# A minibinder against a universal stress protein

The binder covers a surface made of a β-strand, the helices beside it and loops near both ends of the target chain. The target is a universal stress protein from Thermodesulfobacteriota, and the binder has 64 residues.

Target sequence: MRRVVMNYKKILFPIDFSECSPRLAPYAIDLARRFDAKLYLLYVVNTMTRFAFMWVGFPRSLTKIDEDIAETARKNMKAFCRDHLEGFTNYETGVIIGDPAGDILKFAENEGIDLIVMGTHGRKGLEHTVFGSVAEGVVRGASCPVLTINPHKIPKR

Starting design: MKFIFNKGDKQAEIEIEPDENDPDKYKIRIILRKGDQEPSEPILVANKEQAPRVIYDLVLVLLQ

Co-folded model of the target and the binder:
């Protein structure tokens, strides 16, 4: 019998489909398994992506642009789950077009997320305690613990 | 404040400091070492009430 029980039943794993997301997935999955938690994979498509589509003269209405962005994101999420979840099944996925830090925080609050696991940076090597802009916003605003991991300093398994 | 936990060939060094942006939060650097491997340094941020428990629970998981 345990003296104290922490309730880590909902873990949020924000992803961006960069090469860093697959590196982080094993650690998010391992935490979810060890805590017997449901893993929430969330991709927030930055609103600027919609603006870039309009700027390059995409021959579509704004509604169609959003539909195409959402469809592509859902396909990428499906492929990510197929390729990188290592048979883990206790998960849900979500795609939001919006503001990454703001919408991660809203999702965490709305779903009652107990722990957020995310990367600190995507591309650079050793950065001391510097967070990227999305991670900094999430860390600042979250009411639950946030575990940040440098995807370039993950030990080999 | 610094704590060191050892389990087999694994070590977790815990460095706790106040979060500069939120006085009610700690920033906790977790330095994970295994043998000769390059250390990893996840950063946990948690409010002061949550911090002792979440640190303990995460260290147990991360040292497995």
């Amino acid at each position: 019998m345990r003296r104290v029980v922490m309730n880590y039943k909902k873990i949020l794993f924000p992803i961006d489909f960069s090469e860093c997301s697959p590196r982080l997935a094993p650690y998010a999955i391992d935490l979810a398994r060890r805590f017997d938690a449901k893993l929430y994979l969330l991709y927030v498509v930055n609103t600027m992506t919609r603006f870039a589509f309009m700027w390059v003269g995409f021959p579509r209405s704004l509604t169609k642009i959003d539909e195409d962005i959402a469809e592509t994101a859902r396909k990428n999420m499906k492929a990510f789950c197929r390729d990188h979840l290592e048979g883990f099944t206790n998960y849900e996925t979500g795609v939001i077009i919006g503001d990454p830090a703001g919408d991660i925080l809203k999702f965490a609050e709305n779903e009652g997320i107990d722990l957020i696991v995310m990367g600190t940076h995507g591309r650079k090597g050793l950065e001391h305690t510097v967070f990227g802009s999305v991670a900094e916003g999430v860390v600042r605003g979250a009411s639950c613990p946030v575990l940040t991991i440098n995807p370039h300093k993950i030990p080999k398994r | 404040m610094k704590f060191i936990f050892n389990k087999g060939d694994k070590q977790a060094e815990i460095e706790i400091e106040p979060d500069e942006n939120d006085p009610d939060k700690y920033k906790i650097r977790i330095i994970l070492r295994k043998g000769d491997q390059e250390p990893s340094e996840p950063i946990l941020v948690a409010n002061k009430e949550q911090a002792p428990r979440v640190i303990y629970d995460l260290v147990l998981v991360l040292l497995q």

Nothing here is measured: the structures are computed, and every binding outcome is inferred from them. Each mutant is compared with the working design, the best so far. Replacements are always in the binder, and they come in pairs, so their separate effects are usually uncertain.

## The binder's strands and helix

Problem: How is the Lys25Arg, Leu44Ala mutant predicted to bind?

Solution: Far more weakly than the starting design, with no reliable placement on the target. Lys25 hydrogen-bonds to the target backbone at Val139 and Ala142, and Leu44 rests on target Leu147. Arginine may fit the first site poorly, while alanine is probably too short for the second.

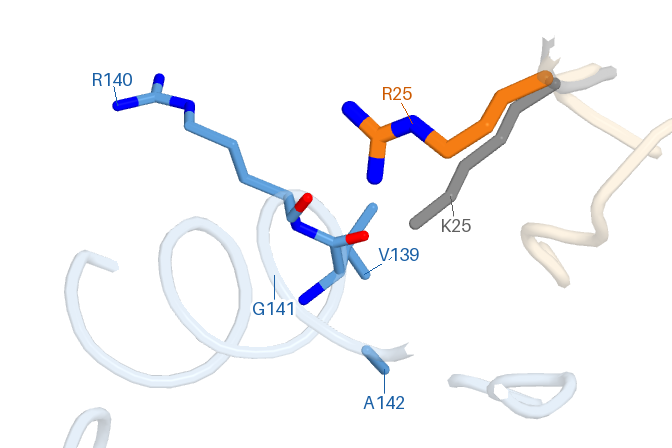
Lys25Arg overlaid on the earlier pose near target Val139 and Ala142, with the old side chain gray, the new one orange and target residues blue. Here and below, any dashes link polar atoms that lie close in one sampled model; the text follows the consensus of the predictions, so the two can differ.

Problem: How do Ser40Val and Ile43Glu look in the prediction?

Solution: Very poor, and the model finds no convincing complex. Ser40 touches target Pro155, while Ile43 pairs its backbone with target Thr148. Glutamate could make the same backbone bonds, but its charge and weaker preference for strands may disturb the pairing.

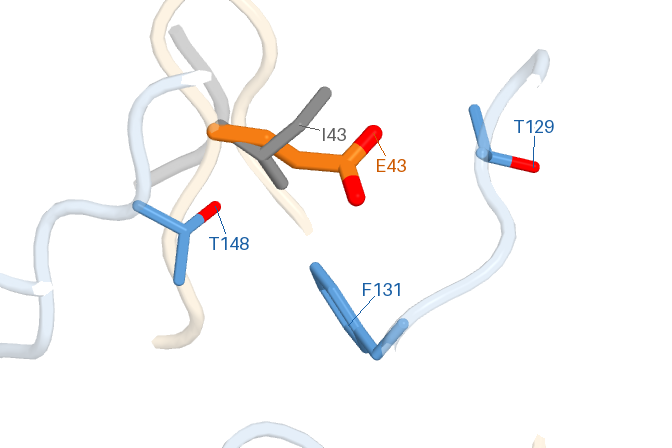
Ile43Glu overlaid on the earlier pose near target Thr129, Phe131 and Thr148.

Problem: Is Asp57Val with Val61Trp worth synthesizing for tighter binding?

Solution: No, it is predicted to bind far worse, and its position is unresolved. In the binder's helix, Asp57 hydrogen-bonds to target Tyr8, and Val61 fits against target Arg34 and Phe35. Valine cannot supply that bond, and tryptophan may crowd the neighbouring helix.

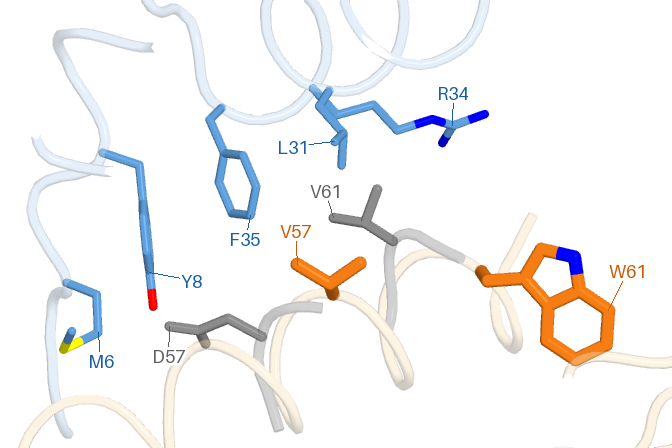
Asp57Val and Val61Trp overlaid on the earlier pose near target Tyr8, Arg34 and Phe35.

Problem: If we make Arg29Tyr and Leu44Asn, do we lose predicted affinity?

Solution: Yes, it falls steeply, and no dependable pose remains. Arg29 has no consistent target contact, so suspicion falls on position 44, where a polar amide replaces the leucine covering target Leu147.

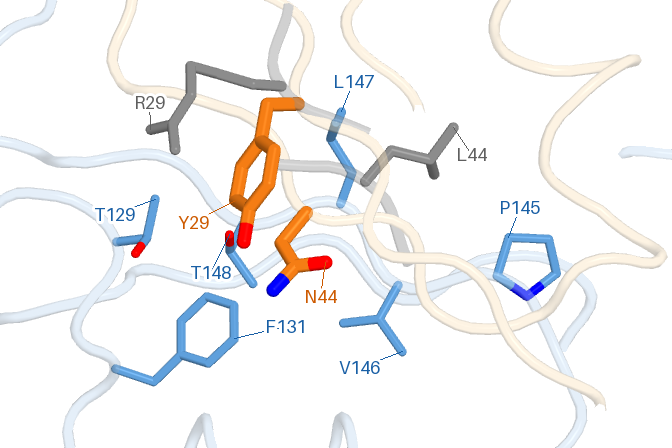
Leu44Asn and Arg29Tyr overlaid on the earlier pose near target Val146, Leu147 and Thr148.

Problem: How does the Gln50Asp, Leu58Asp mutant compare in modelled binding?

Solution: It is much weaker and cannot be docked with confidence. Gln50 hydrogen-bonds to the backbone of target Ser143, and Leu58 nestles against target Phe35 and Leu147. Burying a charge among those nonpolar side chains is probably costly.

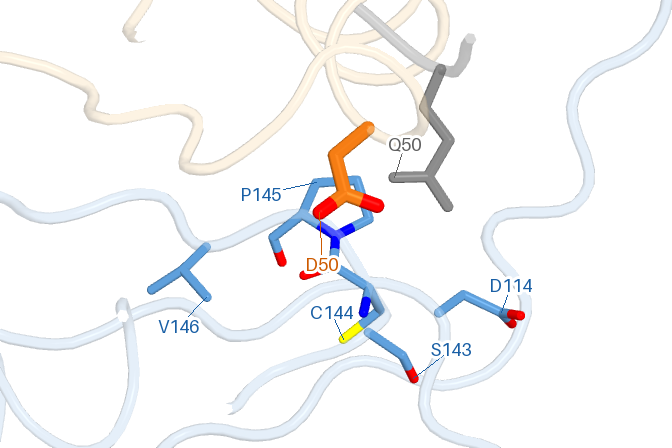
Gln50Asp overlaid on the earlier pose near target Ser143 and Pro145.

## Around the binder's loops and fourth strand

Problem: What is the binding forecast for Glu38Met with Pro42Met?

Solution: Promising: predicted binding improves, and this becomes the working design. Glu38 only grazes target Pro155, whereas Met38 lies against target Lys153. Pro42 skims the surface, but Met42 reaches target Tyr27, Leu147 and Ile149, plausibly filling nonpolar space. Binder Glu41 also gains a backbone bond to Lys153, though Ser40 leaves Pro155.

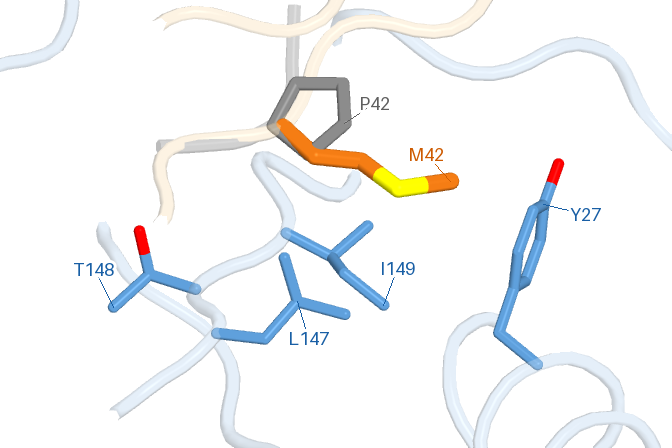
Pro42Met beside target Tyr27, Leu147 and Ile149.

Problem: Would Ser40Asn with Leu58Ser be worth making?

Solution: No, it is expected to bind far worse, with no trustworthy pose. Ser40 now hydrogen-bonds to target Tyr27, and asparagine may not match that geometry. A small, polar serine at 58 probably also gives up leucine's contact with target Leu147.

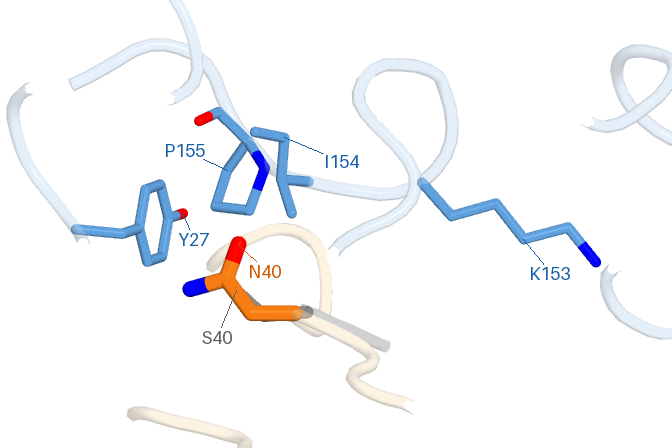
Ser40Asn overlaid on the earlier pose near target Tyr27 and Pro155.

Problem: Do Asn21Tyr and Ser40Val cost us computed affinity?

Solution: No, we gain it, and both replacements are carried forward. Asn21 hardly meets target Glu136, while Tyr21 leans on target Arg140. Val40 trades the hydrogen bond to target Tyr27 for packing against that ring and Pro155. Valine's success here points to Ile43Glu as the earlier problem, although the surrounding design has changed.

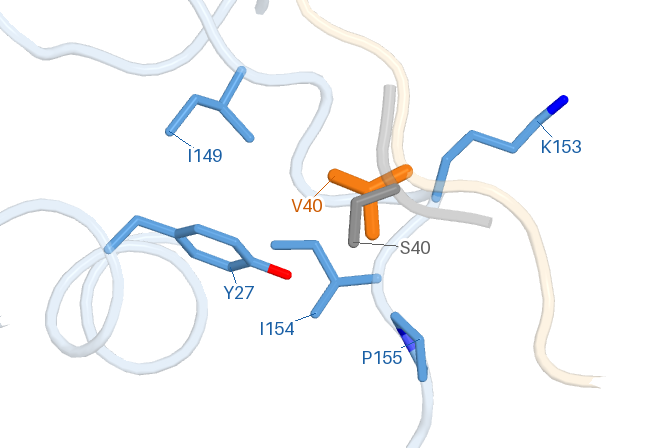
Ser40Val beside target Tyr27 and Pro155.

Problem: How is the Tyr21Asn, Gln50Asn mutant expected to bind?

Solution: About as well as the working design, which stays. Reverting position 21 gives up target Arg140. Asn50 keeps glutamine's current contact with target Met6 but loses Pro145. Unless the effects cancel, neither lost contact matters much, which suggests that Val40 drove the previous gain.

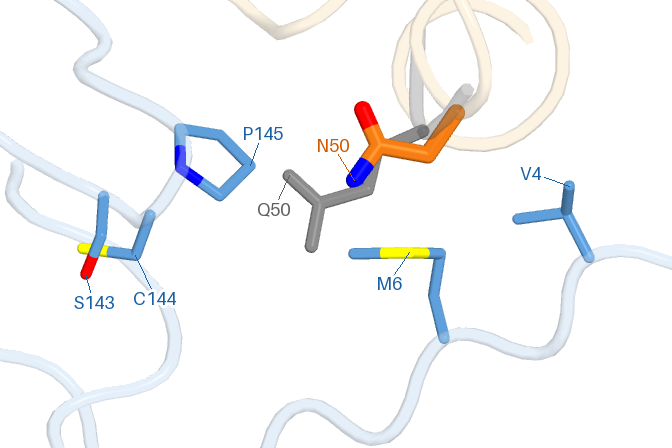
Gln50Asn beside target Met6 and Pro145.

## Along the target strand and its flanks

Problem: How do Val45Ala and Val54Tyr look for modelled binding?

Solution: Poor; it deteriorates sharply. Ala45 still touches target Val139 and pairs with Val146, and Tyr54 keeps target Tyr8 and Pro145. Elsewhere, binder Ala46 loses Pro145 and Leu58 loses Leu147. The bulky tyrosine may push the helix away, or alanine may weaken the strand.

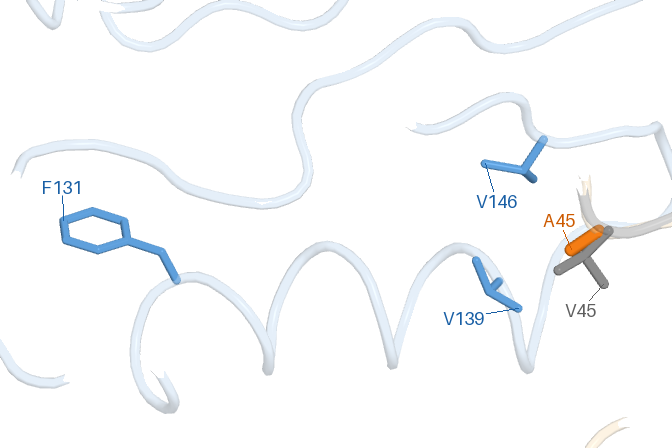
Val45Ala beside target Phe131, Val139 and Val146.

Problem: Is Glu41Arg with Leu58Ala a good candidate for synthesis?

Solution: No, predicted binding is far worse, and the complex is uncertain. Glu41 forms a salt bridge with target Lys153, which arginine would turn into repulsion. Alanine at 58 probably leaves a gap beside target Phe35 and Leu147.

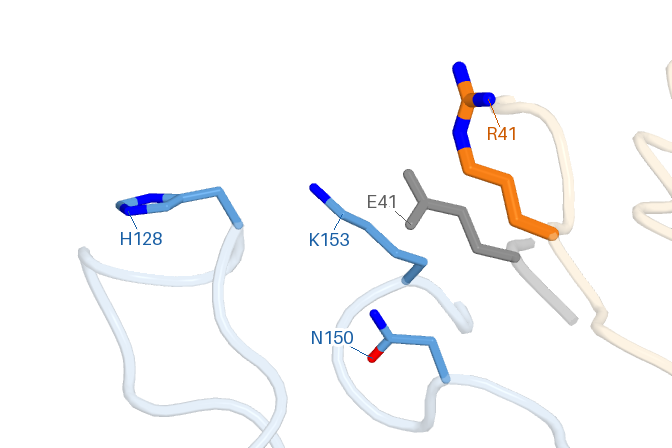
Glu41Arg beside target His128, Asn150 and Lys153.

Problem: If we make Glu49Tyr and Asp57Ile, does expected affinity drop?

Solution: Yes, it falls. Neither residue at loop position 49 holds a lasting contact. Ile57 lies against target Arg34 and Phe35 but loses aspartate's hydrogen bond to Tyr8, while binder Leu58 and Val61 slip off Phe35. As with valine at 57, extra nonpolar surface seems a poor exchange for that bond.

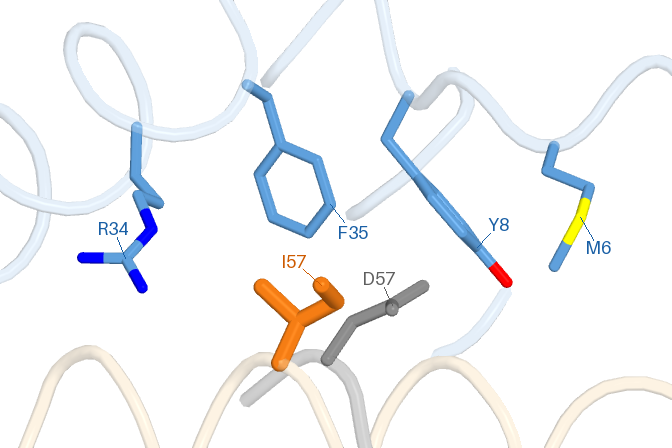
Asp57Ile beside target Tyr8, Arg34 and Phe35.

## The helix face and nearby strand

Problem: How does the Leu58His, Gln64Ile mutant bind in the model?

Solution: Far more weakly, without a credible pose. Histidine puts a polar ring where leucine meets target Phe35 and Leu147. Isoleucine at the binder's end cannot reproduce glutamine's hydrogen bond to target Arg34. Either could be responsible.

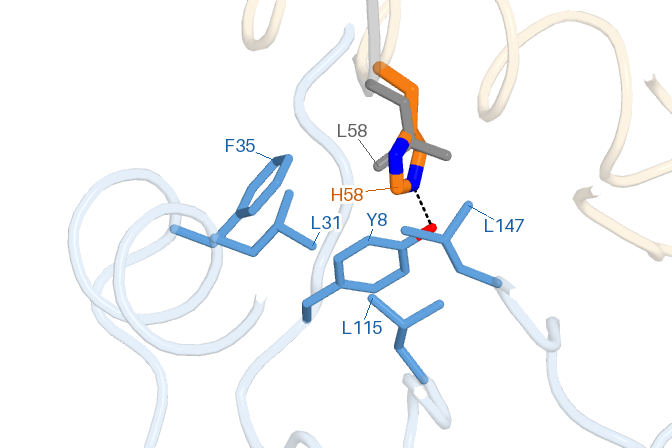
Leu58His overlaid on the earlier pose near target Leu31, Phe35 and Leu147.

Problem: What is the outlook for Pro39Lys with Arg53Asp?

Solution: Very poor; computed binding drops a long way. Position 39 merely shifts from brushing target Lys153 to brushing Ile154, and Asp53 touches target Met6 as arginine does. However, binder Gln37, Met38 and Val40 lose contacts with Lys153 or Pro155, perhaps because the loop needs proline's rigidity.

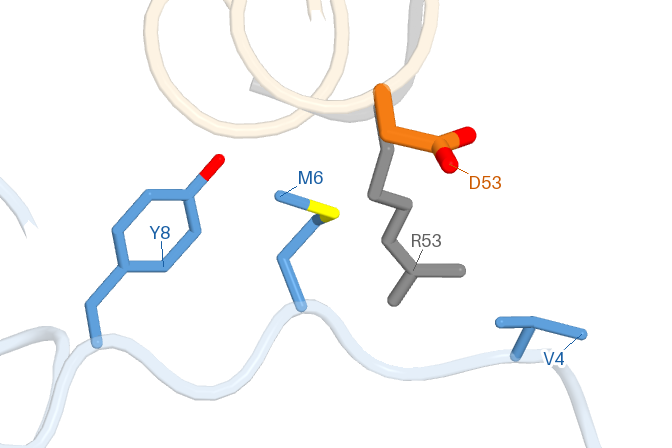
Arg53Asp beside target Val4, Met6 and Tyr8.

Problem: Should we synthesize Phe5Val with Leu62Phe?

Solution: Yes, it is likely worth it: predicted binding improves, and it becomes the working design. Position 5 makes no regular target contact before or after. Leu62 also makes none, but the larger Phe62 reaches target Leu31 and Leu147. This added nonpolar packing is the likelier source of the gain.

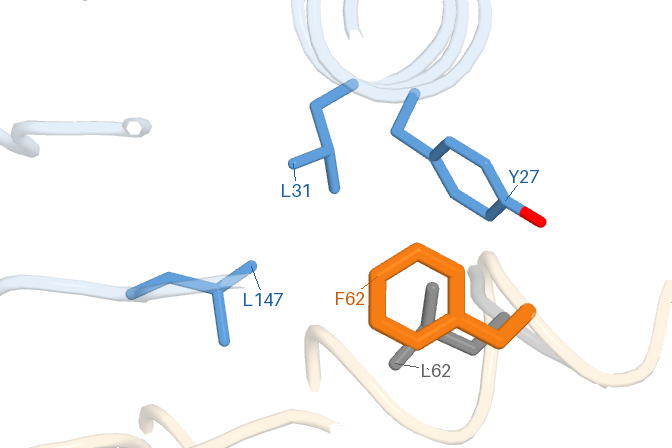
Leu62Phe beside target Tyr27, Leu31 and Leu147.

Problem: Do Leu44Lys and Leu58Met sacrifice predicted affinity?

Solution: Yes, a great deal, and the binder has no well-defined placement. Both leucines touch target Leu147, and Leu58 also meets Leu31. Lysine brings charge to this nonpolar patch. Methionine is a milder change, so its share of the loss is unclear.

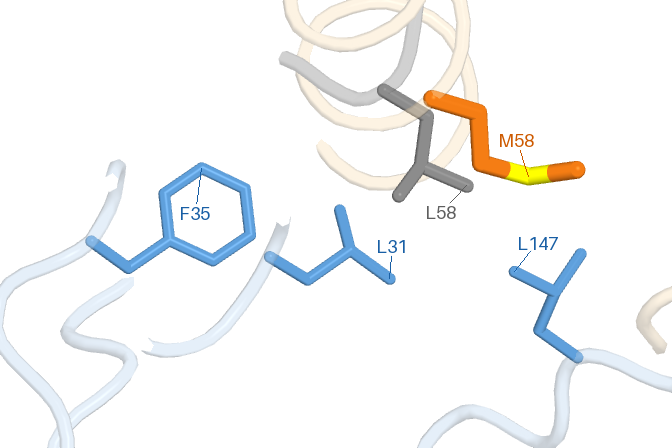
Leu58Met overlaid on the earlier pose near target Leu31, Phe35 and Leu147.

## What the target wants

The best design carries Phe5Val, Asn21Tyr, Glu38Met, Ser40Val, Pro42Met and Leu62Phe. It is predicted to bind far better than the start, with a confidently modelled interface.

Final design: MKFIVNKGDKQAEIEIEPDEYDPDKYKIRIILRKGDQMPVEMILVANKEQAPRVIYDLVLVFLQ

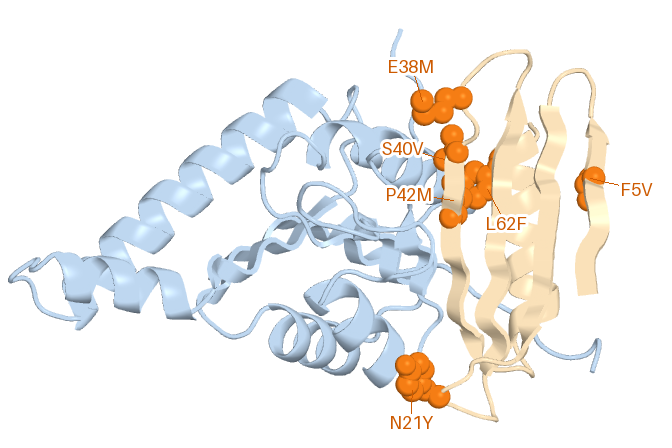
The whole final complex, with the target pale blue, the binder pale orange and side chains changed from the start as orange spheres.

The predictions favor a binder strand whose Ile43 and Val45 pair with target Thr148 and Val146, alongside nonpolar side chains surrounding target Leu147. Leu44 and Leu58 appear central: every mutant replacing either fares far worse, though each also carries another change. Met42 and Phe62 extend this packing toward target Tyr27 and Leu31, and Val40 covers Tyr27 and Pro155.

At the rim, the models favor keeping binder Asp57 for target Tyr8, Glu41 for target Lys153 and Lys25 for the backbone at target Val139 and Ala142. Positions 21 and 50 seem more tolerant. The predictions argue against polar or undersized side chains at 44 and 58 and, more tentatively, against charge at 43, large rings at 54 and 61, and removing Pro39.